The target is MlpB from Weeksellaceae: MDTVWTLVCCRTGHTTQIGELVPSDEVCMVNDAYIDKKQFEVKFDGKTYYGCCEMCKERIPKDATVRMAIDPYSHKQVDKANAVIAVTGNNGEVSYFENKENYAKYVKKQ

The starting antibody Fv, numbered sequentially along each chain: VH: QVQLVQSGAEVRKPGASVKVSCKASGDSFRYFGYSWVRQAPGQGLEWMGGINLYFGTINYAQAFQGRVTITANESTSTAYMELSSLRSEDTAIYYCARGKLTKWLIEYWGAGTLVTVSS VL: DIQMTQSPSTLSASIGDRVTITCRASEGIYFDLAWYQQKPGKAPKLLIYKAILLFSGAPSRFSGSGSGTDFTLTISSLQPDDFATYYCQQYNRDTATFGGGTKLEIK

The two are predicted to dock like this:
């Protein structure tokens, strides 16, 4: 049975424009993707993160790799909890910016 | 913590097809991407293709286009890879792998399924 | 599909050595490069992603550098557990591609 074909045929894509800022509570920080629903909130070390599922919620406190990102403008590490988040690729792919200035400079160069 | 349980070893004759399964643990199957990677004896890793159900994406490496079919069943949390027109060169370990939804980065690997193609 | 060229194919080193392994992409892939470690008879495991970010559980003696087309994996002080085969992988495109691998052997 090929359920993928049925789902693909009937799926209407929600298109977010490249460069659009998105709220952190609609981003799965494990997948680095803008998801079309509110994500599960995870408090850790005085900060707030978001994940799409129970396994994501459990992973966030245990795994710094899903809490940290690279700012694509400055090439410096940024904590996702403190980031300005924008859609920068297809399928809701997001990037994390240290601040709005880096975001604006990045979007302008693209 | 993530478990990818693959089906058992297979033996096939040239010209036949084989279908390998990969069952993922947990309740979040649609929120990840699944890849198939093979490794012939003594050789390197070769990405065959991947699928994600959330965006409905299926992509195949050029070398396997036309011979590989990747599918998934969300209700059973299972991904499948079928390779047709088997040759002796297709003898390899076939790995199921899971990664991010938006790209083919692989974070977790199954233990592999040995497929042997011999006369 | 993008070609990934690793060098060297085999590397001999002693415990405590600083080891570097290189990977070159045929086209620019920005930071979308991963490094995997594989021991005989085992599935690979992820060490580095986004060219420079250490994956959970990977030892801090591993580091990655580079962007665009030229990438390097460095082991700052080689340990017995590090003798394995290392693969780079690009994930910037619709398809992924592995490098040919670098076998790291004890000298």

Every structure and binding change here comes from a computational model, not from measurement.

## Candidate 1

What does VH F55H+K103Y+E107D+Y108D do to the starting design?

It is predicted to diminish binding. Originally, VH F55 in CDR-H2 rests on target N91, while in CDR-H3, K103 and E107 form salt bridges with target E93 and R59, and Y108 grazes R59. The candidate cannot be placed reliably, so disrupted charge pairing is only a possible cause.

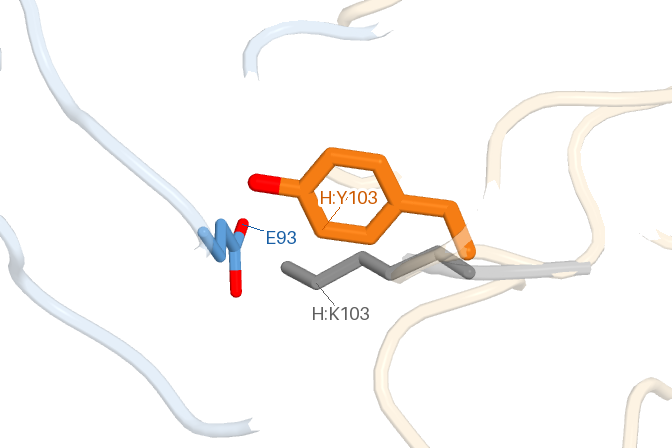
VH K103Y is overlaid on the earlier pose near target E93, with the old side chain gray, the new orange and the target blue. Here and below, any dashes link polar atoms that lie close in one sampled model; the discussion ignores those that don't recur across predictions.

## Candidate 2

How does VL L53F in CDR-L2 fare?

It is predicted to boost binding greatly. Leucine touches only target I70, whereas phenylalanine lies against T65, M68, A69, I70 and Q77, suggesting that a flat ring covers this partly nonpolar patch better. The pose shifts too, and VL Y30 and Y49 gain hydrogen bonds to the target. This becomes the best design so far.

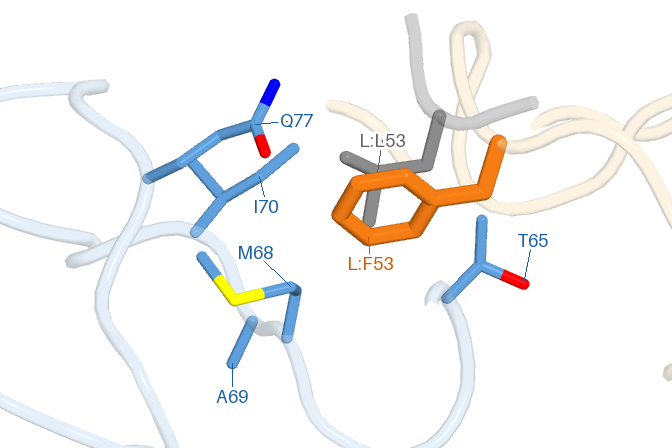
VL L53F is shown with target T65, M68, A69, I70 and Q77.

## Candidate 3

What happens with VH K100L in CDR-H3?

Predicted binding is essentially unchanged, and the substitution is not kept. Lysine makes a salt bridge to target D32 and a hydrogen bond to the V30 backbone; leucine merely brushes V30 and N31. VH Y54 also loses a hydrogen bond to target D36. These polar contacts may scarcely repay the cost of shedding water.

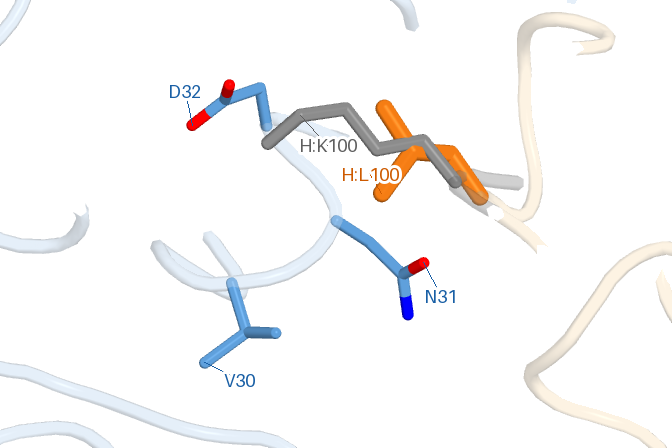
VH K100L appears beside target V30, N31 and D32.

## Candidate 4

What follows from VH Y54L+F55Y with VL Y30R+L54D?

Together they are predicted to diminish binding sharply. VH L54 still touches target I35 but loses tyrosine's hydrogen bonds to D36, and VL R30 gives up contacts with target I70 and P72. VH Y55 gains a bond to the target's Y34 backbone, while VL D54 retains the backbone bond to target T65. No single substitution can be blamed.

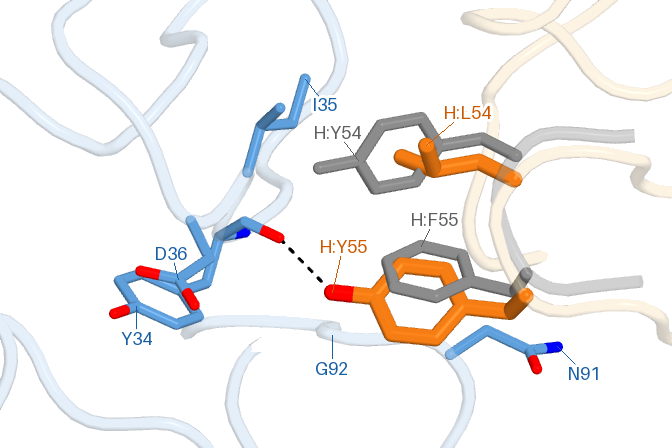
VH Y54L+F55Y is drawn with target Y34, I35, D36, N91 and G92.

## Candidate 5

What about VH R30F+F32P+F55V+T57I, across CDR-H1 and CDR-H2?

This set is predicted to diminish binding greatly. Beforehand, VH F32 touches target C53, VH F55 covers target N91 and G92, VH T57 hydrogen-bonds to N91, and VH R30 has no stable partner. Proline may distort its loop, and isoleucine lacks threonine's hydroxyl, but the new pose is too uncertain to reveal a cause.

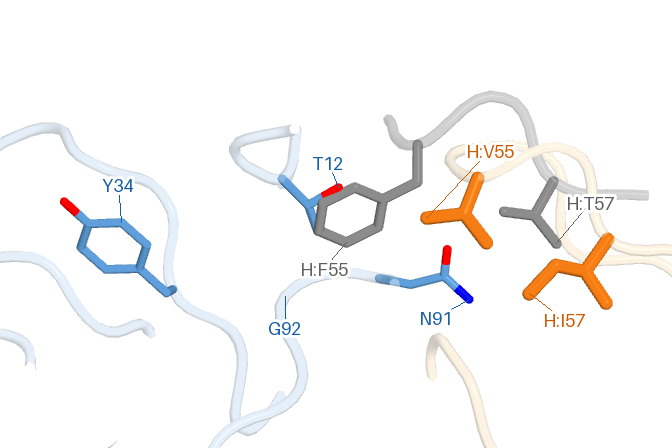
VH F55V+T57I is shown with target T12, Y34, N91 and G92.

## Candidate 6

Does VH Y54R in CDR-H2 make a difference?

It is predicted to diminish binding severely. Tyrosine leans on target I35 and hydrogen-bonds to D36. With arginine no dependable pose emerges; perhaps a charge suits the nonpolar I35 poorly, despite the acidic neighbor.

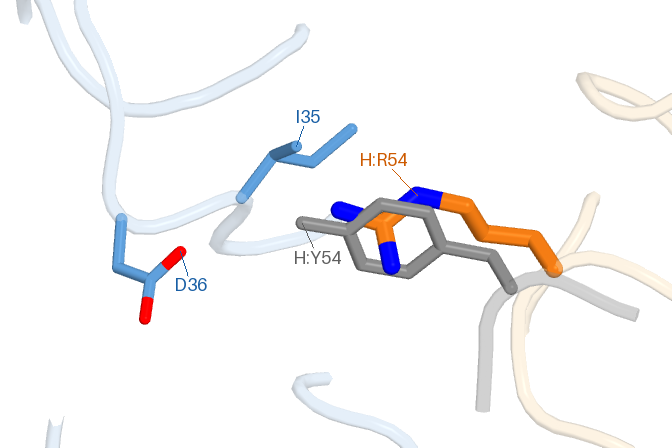
VH Y54R appears with target I35 and D36.

## Candidate 7

What does VL F53D do?

Aspartate here is predicted to diminish binding greatly. The ring's contacts with target T65, M68, A69, I70 and Q77 vanish, and aspartate finds no lasting replacement. Neighboring VL I52 also leaves target Q77. A short, charged side chain appears unable to cover this patch.

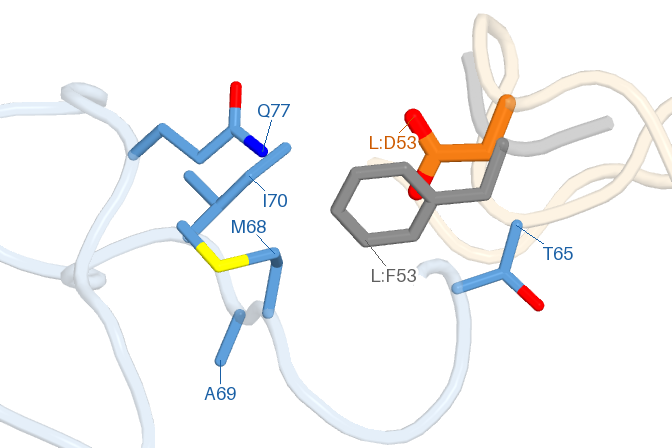
VL F53D is drawn with target T65, M68, A69, I70 and Q77.

## Candidate 8

How does VH Y54N compare with the best design so far?

It is predicted to diminish binding by a wide margin. Asparagine maintains none of tyrosine's contacts with target I35 and D36, and VL L54 loses its backbone bond to target T65. Hydrogen-bonding ability alone seems insufficient here without reach and nonpolar surface.

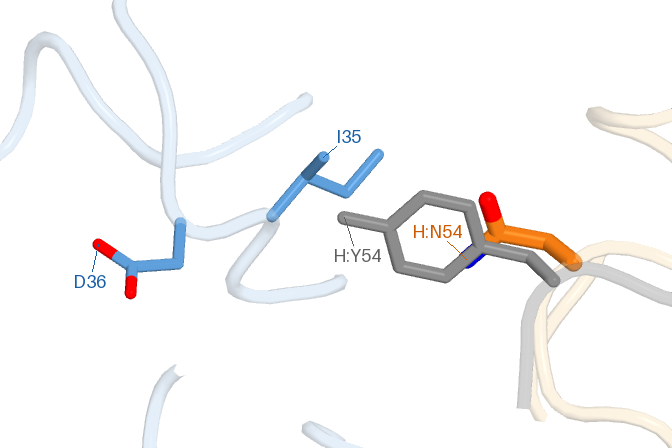
VH Y54N is shown with target I35 and D36.

## Candidate 9

What comes of VH F55W+K100L+L101I?

The trio is predicted to boost binding and becomes the best design so far. VH W55 keeps phenylalanine's packing against target N91 and G92 and adds a hydrogen bond to the N91 backbone. VH I101 preserves the contacts with target N31 while also reaching A33 and I35. VH L100 trades lysine's polar bonds for packing against N31. Since K100L alone is neutral, the gain plausibly involves the other substitutions, though neither is isolated.

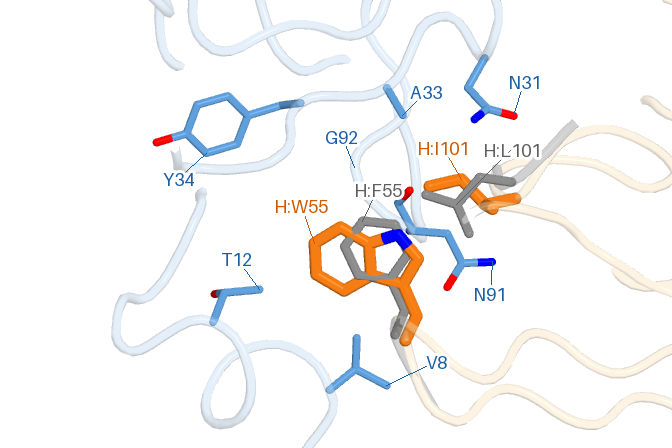
VH F55W+L101I appears among target residues including N31, A33, N91 and G92.

## Candidate 10

What is the effect of VL D32V in CDR-L1?

It is predicted to diminish binding steeply. The aspartate sits near the like-charged target E93, while valine makes no persistent contact. Elsewhere, VH L100 leaves target N31, VL F31 leaves target H75, and VL K50 approaches both D32 and K80 of the target. The local contacts do not explain so large a loss.

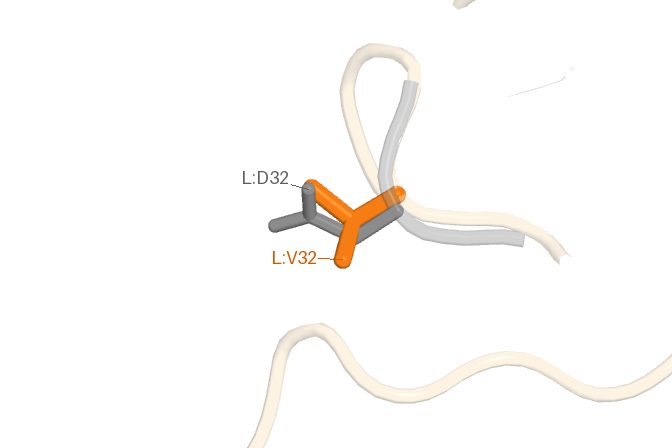
VL D32V is shown with no target residue close enough to draw.

## Candidate 11

How does VH T57Y+L100S+I101Q with VL S56M fare?

The combination is predicted to diminish binding greatly. It replaces VH T57, which bonds to target N91, the nonpolar CDR-H3 pair against target N31, and VL S56, which skims target D63. Lost packing is a plausible cause, but there is no trustworthy pose to confirm it.

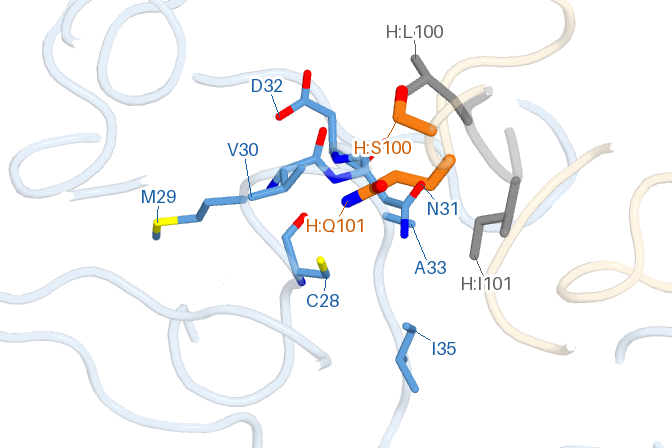
VH L100S+I101Q is overlaid on the earlier pose near target V30, N31, D32, A33 and I35.

## Candidate 12

What happens with VH Y31L and VL Y30F+F53D?

These substitutions are predicted to diminish binding sharply. VH L31 keeps the backbone bond to target N31 and touches C52, but loses tyrosine's contacts with I35 and K37. VL F30 retains target P72 but not H75, and VL D53 reaches only target T65. F53D, very costly alone, may account for much of the loss.

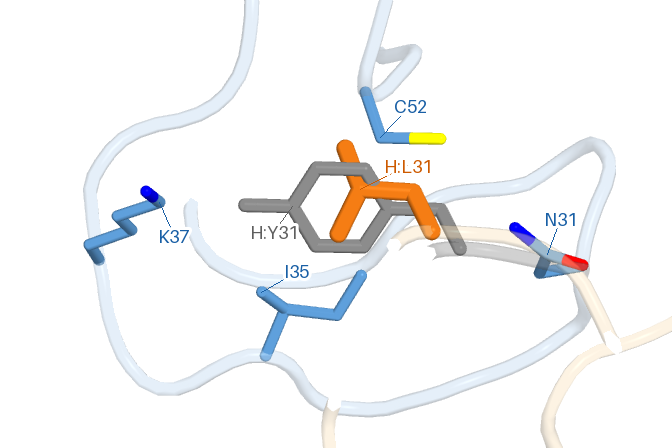
VH Y31L is drawn with target N31, I35, K37 and C52.

## Candidate 13

Does VH W55S in CDR-H2 matter?

Serine is predicted to diminish binding. It hydrogen-bonds to target N91 but loses tryptophan's packing against N91 and G92, and the bond from VH T57 to N91 disappears. This target loop seems to reward broad coverage more than a hydrogen bond alone.

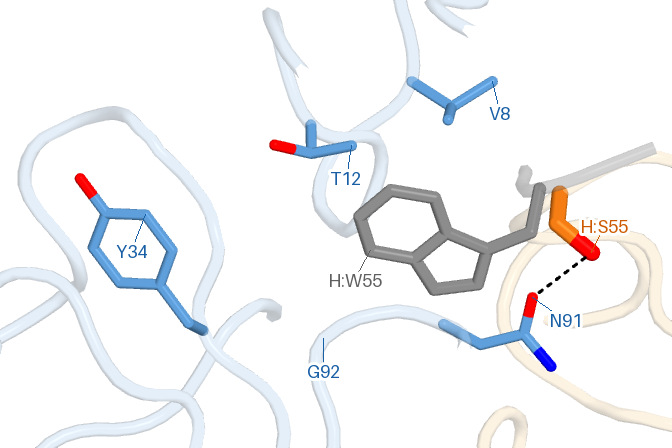
VH W55S appears with target V8, T12, Y34, N91 and G92.

## Candidate 14

What about VL F53W?

The larger ring is predicted to diminish binding. Tryptophan still touches target T65, M68, I70 and Q77 but misses A69. The patch probably fits phenylalanine's shape better, so extra bulk brings no advantage.

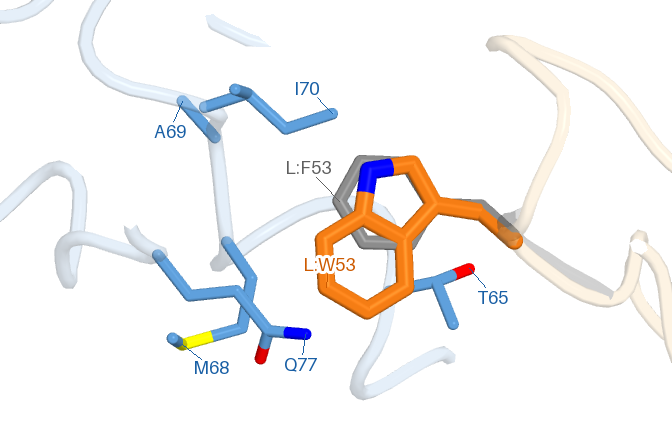
VL F53W is shown with target T65, M68, A69, I70 and Q77.

## Candidate 15

What does VH T102I in CDR-H3 do?

It is predicted to diminish binding. Threonine touches target A33, N91 and E93; isoleucine exchanges A33 for target D32. VH T57 also loses its bond to N91, and VH Y31 leaves target I35. These polar, acidic surroundings may prefer a small side chain with a hydroxyl.

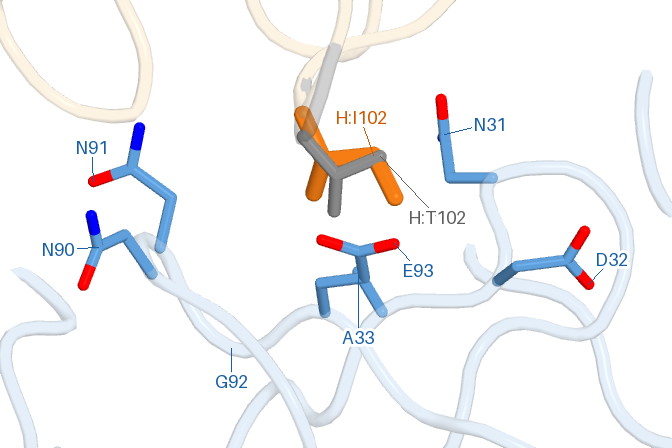
VH T102I sits among target residues including D32, A33, N91 and E93.

## Candidate 16

How does VH S28Y+L100M with VL Y30N compare?

This set is predicted to diminish binding. VH Y28 settles against target C53, which serine only grazes, and VH M100 reaches target D32 as well as N31. However, VL N30 loses tyrosine's packing against target P72 and H75. That loss may outweigh the additions, although the effects cannot be separated.

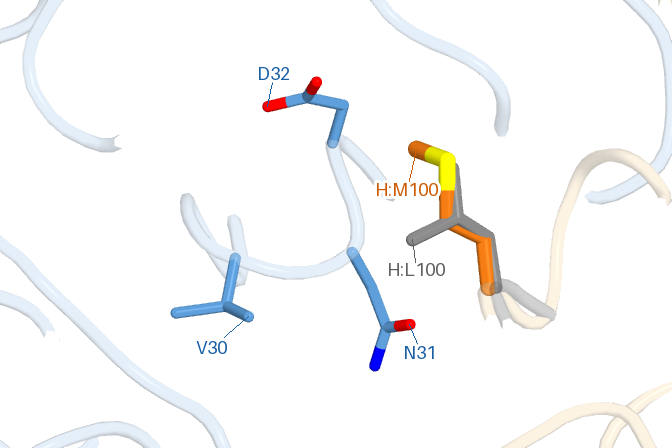
VH L100M is drawn beside target V30, N31 and D32.

## Candidate 17

What comes of VH Y54M with VL Y30F+F31Y+S56Y?

Together they are predicted to boost binding, and all are kept. VL Y31 retains packing against target I70 and H75 and adds a hydrogen bond to H75. VL Y56 lies against target K62 and D63, where serine hardly reaches. VL F30 keeps target P72 but loses H75, and VH M54 only skims target C9 and I35, whereas tyrosine rests on I35. The pose shifts, and VH T102 bonds to the target's N31 backbone. The new tyrosines may drive the gain, but neither is tested alone.

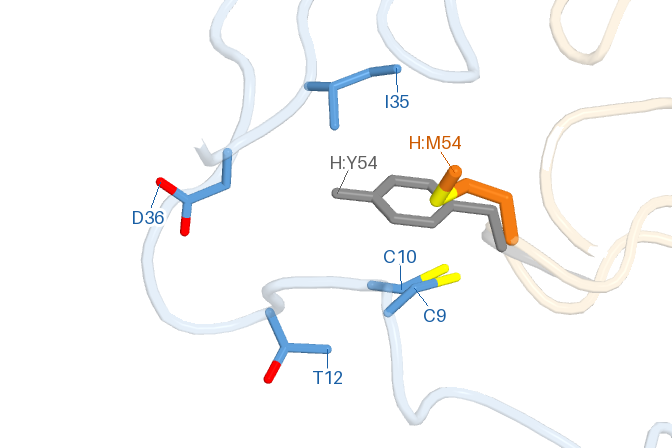
VH Y54M appears with target C9, C10, T12, I35 and D36.

## What MlpB wants from a binder

Candidate 17 is the best overall. Its accumulated substitutions, VH Y54M+F55W+K100L+L101I and VL Y30F+F31Y+L53F+S56Y, are predicted to boost binding greatly over the start, with a confidently modelled interface.

Its sequence: VH: QVQLVQSGAEVRKPGASVKVSCKASGDSFRYFGYSWVRQAPGQGLEWMGGINLMWGTINYAQAFQGRVTITANESTSTAYMELSSLRSEDTAIYYCARGLITKWLIEYWGAGTLVTVSS VL: DIQMTQSPSTLSASIGDRVTITCRASEGIFYDLAWYQQKPGKAPKLLIYKAIFLFYGAPSRFSGSGSGTDFTLTISSLQPDDFATYYCQQYNRDTATFGGGTKLEIK

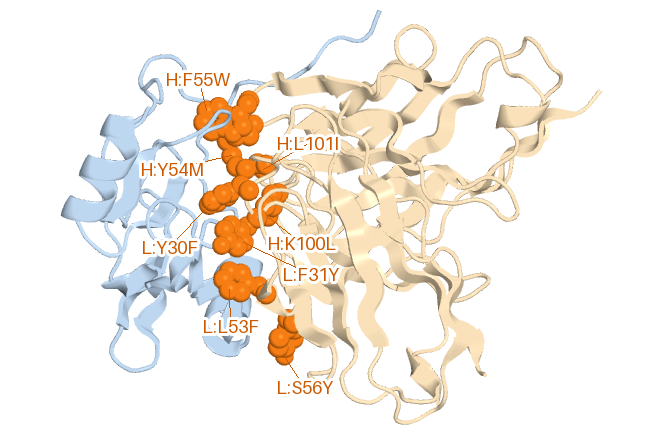
The final complex shows the target in pale blue and the binder in pale orange, with side chains that differ from the start as orange spheres.

The predictions favor well-fitted rings at two sites: phenylalanine at VL 53 on the patch around target M68 and I70, and a large aromatic such as tryptophan at VH 55 over target N91 and G92. With support only from combined substitutions, they also favor aromatics at VL 30, 31 and 56, and isoleucine at VH 101 beside target N31 and A33.

Polar contacts accompany this packing in the favored model. VH Y31, I101 and T102 hydrogen-bond to target N31, VH T57 to target N91, and VL Y49 and L54 to target T65, while VH K103 and E107 pair with target E93 and R59. The salt bridge from VH 100 appears dispensable.

The predictions argue against aspartate or tryptophan at VL 53, arginine or asparagine at VH 54, serine at VH 55 and isoleucine at VH 102. They also favor keeping VL D32 over valine, despite the like charge nearby.